Biochemist: The target is a UDP-N-acetylglucosamine kinase from Cyanophyceae: MNDKADFAFKTTLAARNFARFIRECKNQDYIINLIYFWLESPELAITRVRRRVASGGHNIPEDIIRRRYERGRRNLTDLYLPLCNTWIVYNNSGDEPQLLAETGINQEVIIYEYRIWNQIRAR

The starting binder is a nanobody: EVQLVESGGGLVQPGGSLTLSCAASGFSVGTNNMAWYRQAPGKKRELVAYILDIGILIYMKSVKGRFTISRDNAKNSVYLQMNSLRAEDTAVYYCAALELATGNEYWGQGTLVTVSS

The two are predicted to dock like this:
Amino acid sequence: MNDKADFAFKTTLAARNFARFIRECKNQDYIINLIYFWLESPELAITRVRRRVASGGHNIPEDIIRRRYERGRRNLTDLYLPLCNTWIVYNNSGDEPQLLAETGINQEVIIYEYRIWNQIRAR
Amino acid sequence: EVQLVESGGGLVQPGGSLTLSCAASGFSVGTNNMAWYRQAPGKKRELVAYILDIGILIYMKSVKGRFTISRDNAKNSVYLQMNSLRAEDTAVYYCAALELATGNEYWGQGTLVTVSS
Repeated sequence: MNDKADFAFKTTLAARNFARFIRECKNQDYIINLIYFWLESPELAITRVRRRVASGGHNIPEDIIRRRYERGRRNLTDLYLPLCNTWIVYNNSGDEPQLLAETGINQEVIIYEYRIWNQIRAR
Repeated sequence: EVQLVESGGGLVQPGGSLTLSCAASGFSVGTNNMAWYRQAPGKKRELVAYILDIGILIYMKSVKGRFTISRDNAKNSVYLQMNSLRAEDTAVYYCAALELATGNEYWGQGTLVTVSS
């Protein structure tokens, strides 16, 4: 049995266990990258899902979209940014992704849009 | 009812590129965790790349910077872009999924990648 592969695959079911899984991957020399596409509001997320449903995609109830939006934003800053080897965050609210912030060469944070970045990090 | 179908494998020279594709049916790649594994002859199957529904990407150290995992939710497909291929990348590559609601694992049949002069 390949315990590394089984462990990595099976522990992604709960948000709490996700951090433990990421730490185990780092201990086994895996590289963890995060690419996050931020939307300026949960209403925009709902609109994007509705367009996808109109094109034949799967529907998700609005209350679930709102909860996922807020949980994802909080978990991004509180849990995932500190854990990942590298990350990049885009503002995907418009027609094209706009680069907001990323890790630099020396693990420094490079911020391109301070006002928006502070909004994402707020509470 | 869940099916994962890989394609894109083949013979390629060292330094070359290939794109592997995994078409999924019976579940959504956009809301589930998807992975590429590989198994070389006589070796254990190993995780190559993992894409999580929250935007986290995990790579083997030896493929970081050369391989890119991605997904296209509209086509319900997952890809592995492999660049700068080396002889040690020769293996059968498998697409795999963990269905979040059930914990069930699904595997494709694999696609052979051979990197040889």

Where do they meet?

Structural biologist: All structures and binding effects here come from computation, not measurement. Numbering is sequential along each chain, with no antibody scheme. The binder's CDR2 runs alongside a target strand, with Gly55, Leu57 and Tyr59 making backbone hydrogen bonds to target Ile35, Asn33 and Ile31. Binder Ile56 and Ile58 reach toward Phe18 and Phe21 on a neighboring target helix.

Biochemist: Call the best design so far the template. Which binds more strongly, the starting template or a candidate with Asn33→His, Ile54→Gly and Ile56→Leu?

Structural biologist: The template is predicted to. Its Ile56 rests against target Phe18 and Leu34, its Ile54 grazes target Leu34 and Tyr36, and its Asn33 has no lasting partner. The candidate cannot be placed reliably, so the responsible swap is unclear.

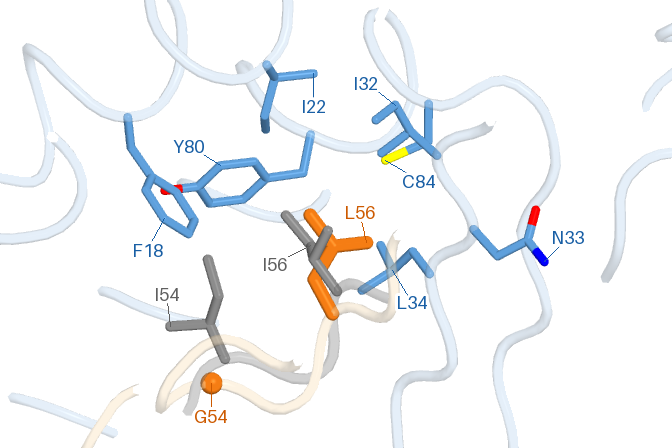
Ile56→Leu and Ile54→Gly overlaid on the template's pose near target Phe18, Leu34 and Tyr80, with old side chains gray, new ones orange and target residues blue. The close-ups each come from a single predicted structure, whose polar contacts are dashed; the description keeps to bonds found in a majority of the models.

Biochemist: Is Ser28→Val with Leu57→Tyr and Ala101→Ile a gain, a loss or neutral?

Structural biologist: A predicted gain, and all three enter the template. Val28 brushes target His58, where serine had no stable contact, while position 101 stays unengaged. Tyr57 keeps leucine's backbone bond to target Asn33 and its packing against Ile35. Binder Ile56 also picks up target Ile22. This comparison cannot divide the credit.

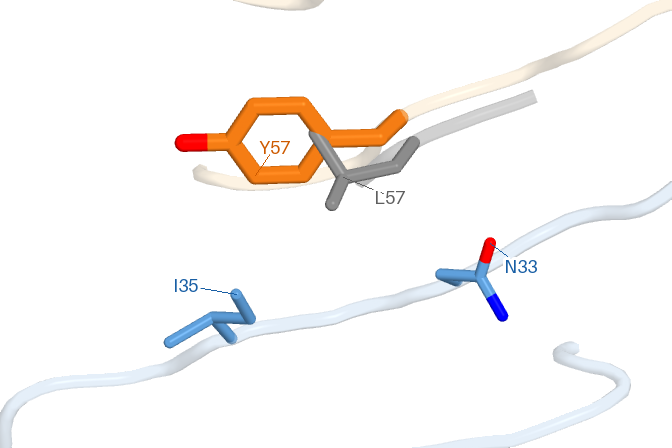
Leu57→Tyr beside target Asn33 and Ile35.

Biochemist: If the binder carried Tyr57→Pro, would binding get stronger?

Structural biologist: No, it is expected to weaken greatly, with no dependable pose. Tyr57 bonds through its backbone to target Asn33. Proline lacks an amide hydrogen and restricts the backbone, so it probably breaks the strand pairing.

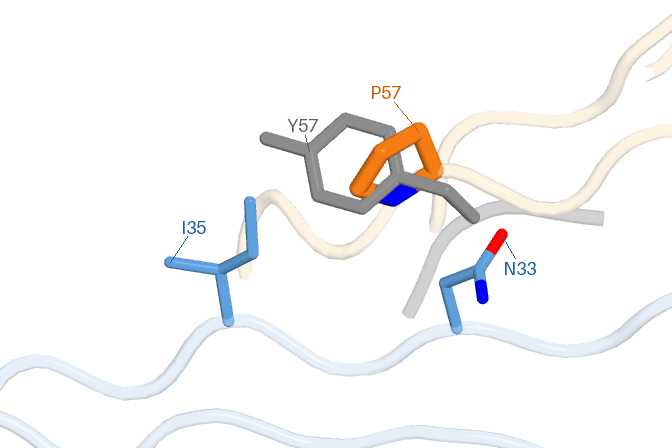
Tyr57→Pro overlaid on the template's pose beside target Asn33 and Ile35.

Biochemist: How does Asp53→Leu with Gly55→Val and Ile58→Tyr rank against the template?

Structural biologist: The template is computed to bind far more strongly. Its Asp53 skims target Phe18, Gly55 pairs with target Ile35, and Ile58 nestles among target Phe21, Cys25, Tyr30 and Ile32. Tyrosine might overfill that space, but the candidate's placement is uncertain and any of the swaps could contribute.

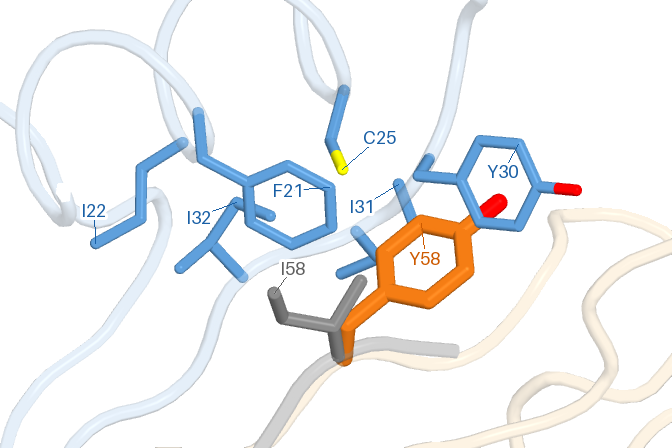
Ile58→Tyr overlaid on the template's pose among target Phe21, Cys25, Tyr30 and Ile32.

Biochemist: How would you label Thr31→Ile with Leu52→Ser?

Structural biologist: A large predicted gain, making this the template. Binder Thr31 only grazes target Ile60 and Arg68, whereas isoleucine settles against Ile60, a plausible hydrophobic match. Leu52 has no stable contact in the outgoing template, but the smaller Ser52 fits against target Phe18. Binder Tyr50 and Ile56 also gain contact with that ring, and Asp53 forms a salt bridge to target Arg68, although binder Lys61 lets go of target Asp29 and Ile31. Together the swaps may seat CDR2 better.

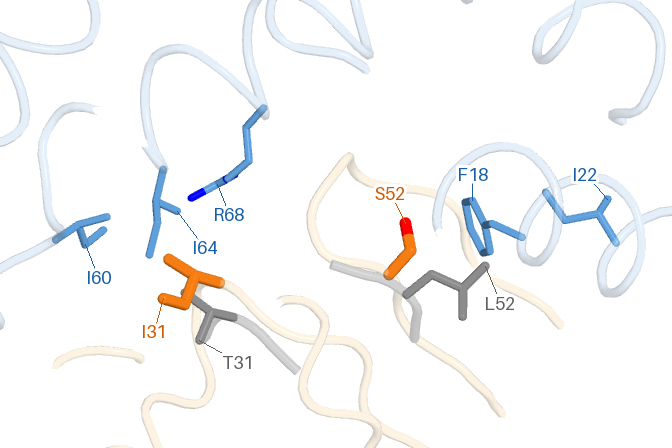
Thr31→Ile and Leu52→Ser with target Phe18, Ile60 and Arg68.

Biochemist: Would Ile56→His strengthen binding?

Structural biologist: No, predicted binding falls sharply, and no trustworthy pose emerges. Ile56 lies among target Phe18, Leu34 and Tyr80, a greasy pocket that probably suits a polar imidazole poorly.

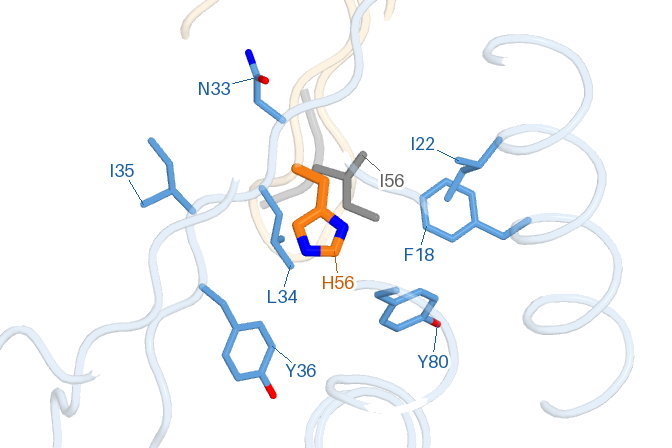
Ile56→His overlaid on the template's pose near target Phe18, Leu34 and Tyr80.

Biochemist: Which is stronger, the template or a candidate with Ile31→Leu and Tyr59→Leu?

Structural biologist: The template, by prediction. Binder Leu31 still meets target Ile60, Leu59 keeps the backbone bond to target Ile31, and binder Lys61 even regains target Asp29 and Ile31. The contacts don't explain the loss.

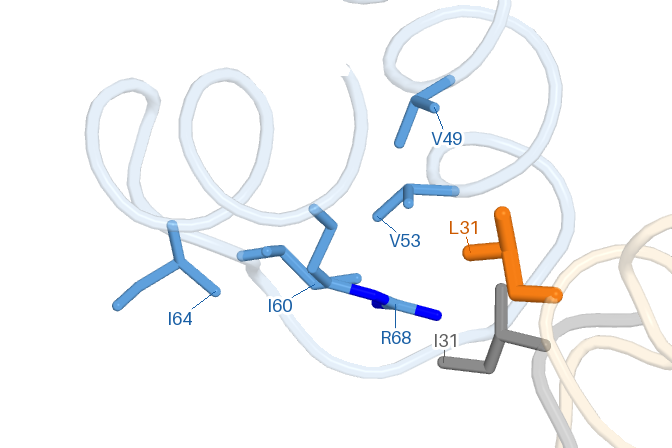
Binder Ile31→Leu near target Ile60, Ile64 and Arg68.

Biochemist: Gain, loss or neutral for Tyr57→Leu with Leu100→Gln?

Structural biologist: A computed loss. Leu57 retains the backbone bond to target Asn33 and contact with Ile35, and adds packing against Asn33. Either residue at binder position 100 merely brushes target Arg71, so no clear cause shows.

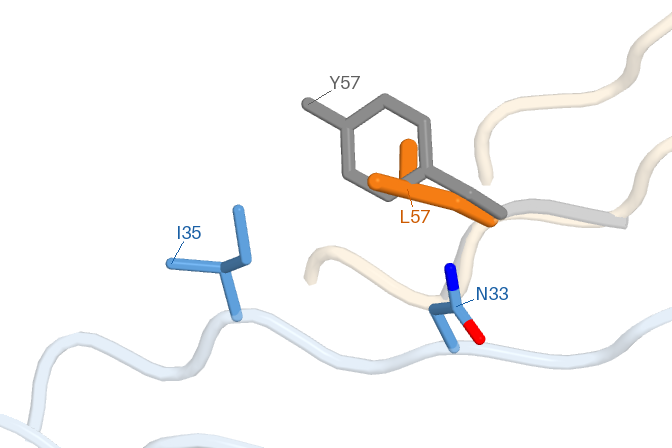
Tyr57→Leu beside target Asn33 and Ile35.

Biochemist: If the binder carried Asp53→Ser, would it hold more tightly?

Structural biologist: No, it is predicted to weaken instead. Asp53 forms salt bridges with target Arg68 and Arg71, plus a backbone hydrogen bond to Arg68. Neutral serine holds neither arginine, and the binder shifts, which suggests that the negative charge helps anchor it.

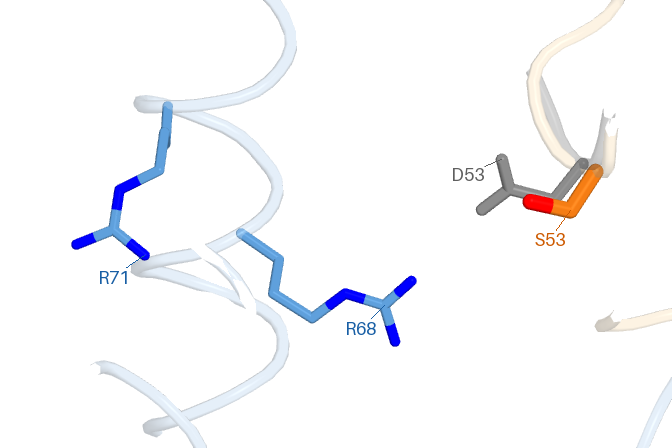
Asp53→Ser with target Arg68 and Arg71.

Biochemist: Rank Asp53→Tyr with Gly55→Leu against the template.

Structural biologist: The template has the stronger modelled binding. Tyr53 leans on target Arg68 but cannot form aspartate's salt bridges. Leu55 preserves the backbone bond to target Ile35 and reaches Phe37. The extra packing may not repay the lost charge pairing.

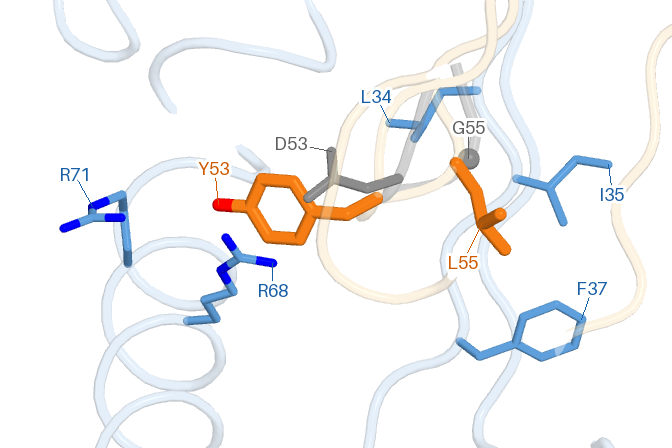
Gly55→Leu and Asp53→Tyr with target Ile35, Phe37, Arg68 and Arg71.

Biochemist: What label does Ile54→Tyr get?

Structural biologist: A predicted loss. Ile54 rests on target Tyr80. Tyrosine keeps that contact, adds target Tyr36 and Gly72, and hydrogen-bonds to the Gly72 backbone. Meanwhile binder Ile101 loses target Ile64. Accommodating the ring may carry a cost, though the contacts don't establish one.

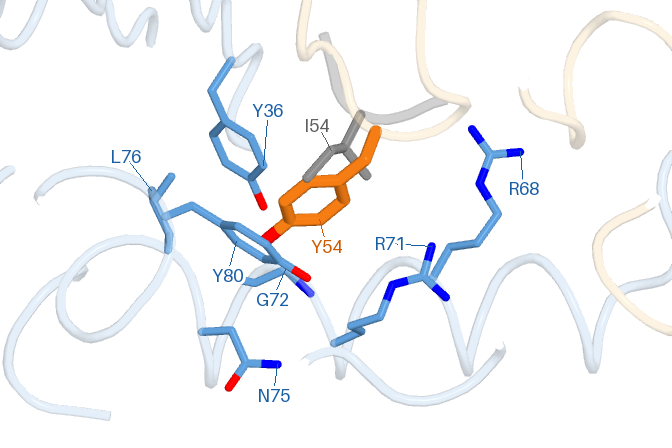
Ile54→Tyr among target Tyr36, Gly72 and Tyr80.

Biochemist: Would binding get stronger with Tyr59→Trp?

Structural biologist: Yes, it is predicted to, and Trp59 joins the template. Both residues make the same backbone bond to target Ile31, so the benefit has no evident source. Binder Ile101 loses target Ile64 here too, which makes that contact a poor explanation for the previous result.

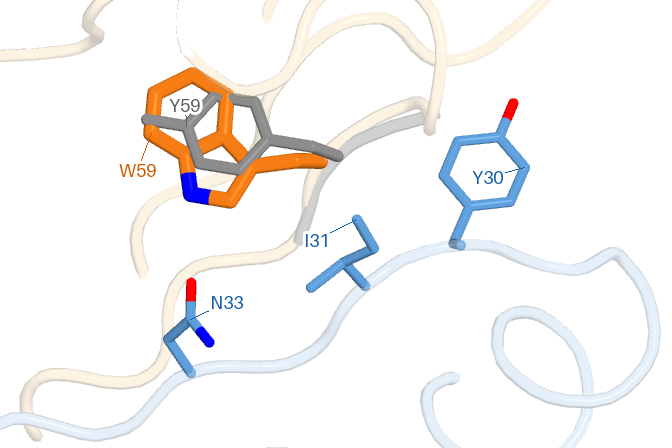
Tyr59→Trp beside target Tyr30, Ile31 and Asn33.

Biochemist: Which binds more strongly, the Ile31→Val candidate or this template?

Structural biologist: Neither; they look equivalent in the predictions, so isoleucine stays. It contacts target Ile60 and Arg68, while valine contacts Ile60 and Ile64, and binder Gly30 adds a backbone hydrogen bond to Arg68. Either beta-branched hydrophobic residue seems to suit this patch.

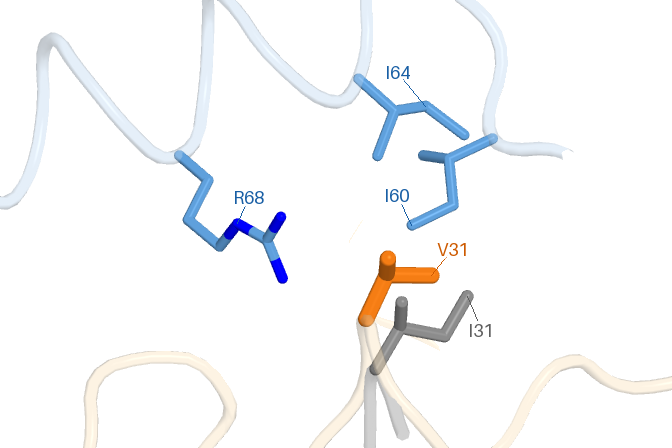
Binder Ile31→Val with target Ile60, Ile64 and Arg68.

Biochemist: Is Tyr57→Leu alone a gain, a loss or neutral?

Structural biologist: A modelled loss. The backbone bond to target Asn33 survives, leucine adds packing there, and binder Ala96 and Leu98 reach target Phe9. Those contacts don't account for the drop, but this isolated swap supports a role for Tyr57 in the earlier gain.

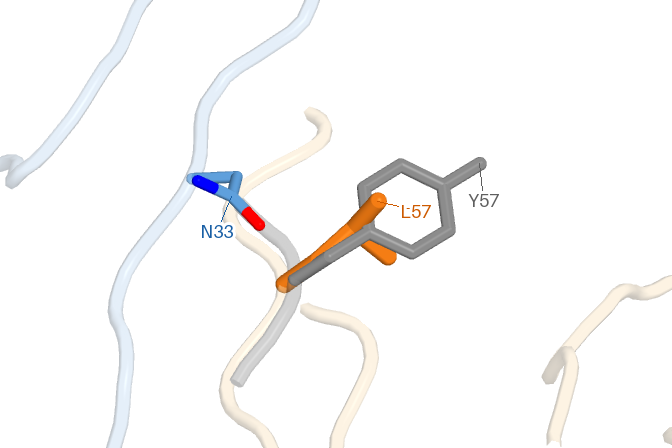
Tyr57→Leu beside target Asn33.

Biochemist: If the binder carried Gly30→Ser, Ile31→Asn and Leu100→Ile, would binding improve?

Structural biologist: No, it is expected to weaken. Ser30 loses glycine's faint touch on target Arg68. Asn31 trades packing against target Ile60 and Arg68 for a hydrogen bond to Arg52. Leu100 now lies against target Phe18, whereas Ile100 only skims Arg68. Binder Asp53 also loses its bridge to target Arg71, so both packing and charge pairing may suffer.

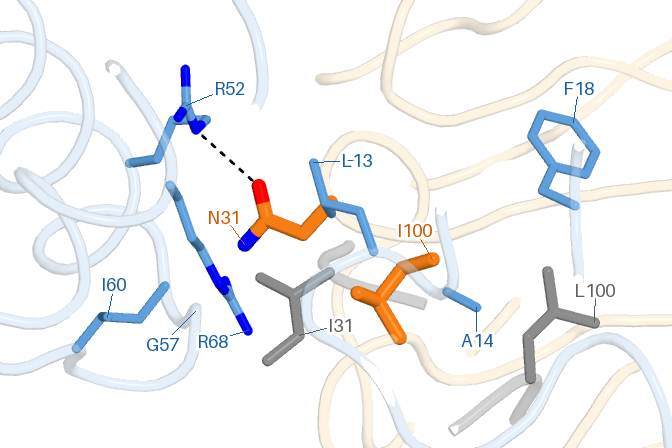
Binder Ile31→Asn and Leu100→Ile with target Phe18, Arg52, Ile60 and Arg68.

Biochemist: Where does Tyr57→Ile with Trp59→Tyr rank?

Structural biologist: Far below the template in predicted binding. The backbone bonds to target Asn33 and Ile31 persist, but the binder shifts and its Lys61 engages target Asp29 and Ile31. Undoing the favorable tryptophan swap probably costs something, and removing the ring at 57 may add to it.

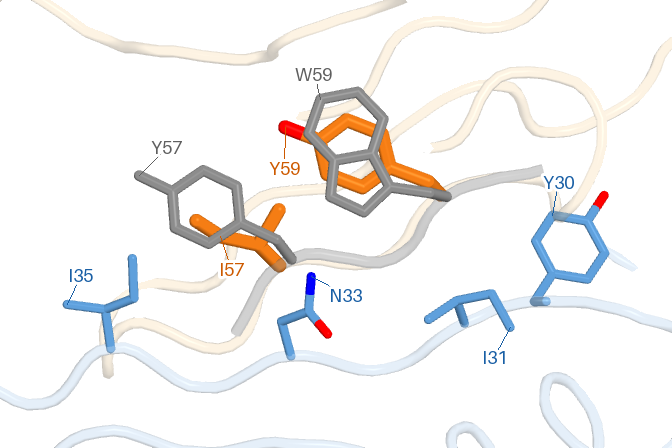
Tyr57→Ile and Trp59→Tyr along target Tyr30, Ile31, Asn33 and Ile35.

Biochemist: Gain, loss or neutral for Asn33→Tyr, Tyr50→Arg and Gly55→Asp?

Structural biologist: A large predicted loss. Binder Tyr33 presses against target Phe18, which asparagine only grazes. Arg50 keeps tyrosine's contact with target Phe21 but loses Phe18, and Asp55 retains the backbone bond to target Ile35. Placing charges beside hydrophobic surfaces may be costly, though no swap is isolated.

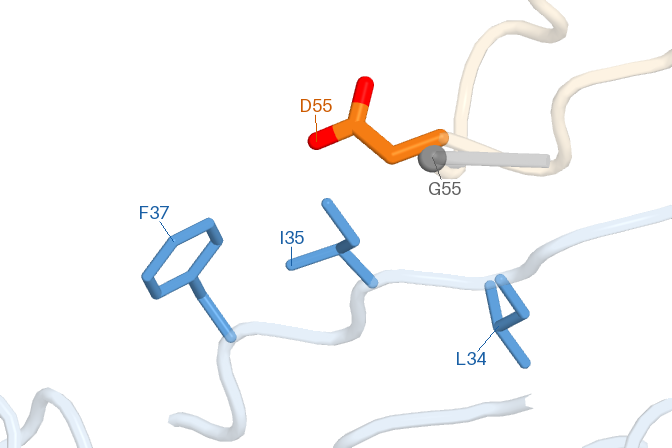
Gly55→Asp near target Leu34, Ile35 and Phe37.

Biochemist: Which design comes out best overall?

Structural biologist: The one carrying Ser28→Val, Thr31→Ile, Leu52→Ser, Leu57→Tyr, Tyr59→Trp and Ala101→Ile. It has a confidently modelled interface and is predicted to bind far better than the start: EVQLVESGGGLVQPGGSLTLSCAASGFVVGINNMAWYRQAPGKKRELVAYISDIGIYIWMKSVKGRFTISRDNAKNSVYLQMNSLRAEDTAVYYCAALELITGNEYWGQGTLVTVSS

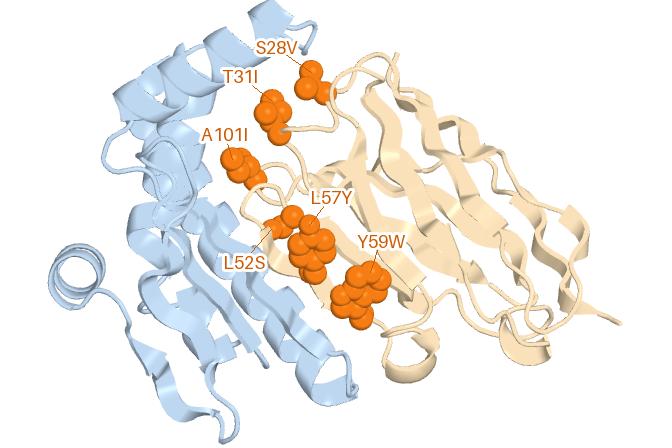
The whole final complex, with the target pale blue, the binder pale orange and side chains that differ from the start as orange spheres.

Biochemist: So what does this target want from a binder?

Structural biologist: The predictions favor a CDR2 strand whose positions 55, 57 and 59 pair with the backbone of target Ile35, Asn33 and Ile31. Tyrosine does best among the residues tried at 57, and tryptophan at 59. Between the pairing positions, binder Ile56 and Ile58 fill hydrophobic space around target Phe18 and Phe21, supported by binder Tyr50, a small Ser52 and Leu100. The predictions also favor aspartate at 53 facing target Arg68 and Arg71, isoleucine or valine at 31 against target Ile60, and isoleucine over tyrosine at 54 beside target Tyr80.

They disfavor proline at 57, histidine at 56 and removing the charge at 53. Every candidate that replaces binder Tyr50, Gly55 or Ile58 also fares worse, though always with other swaps, so that warning is less certain. Extra contacts alone are a poor guide, since several candidates add them and still lose predicted strength.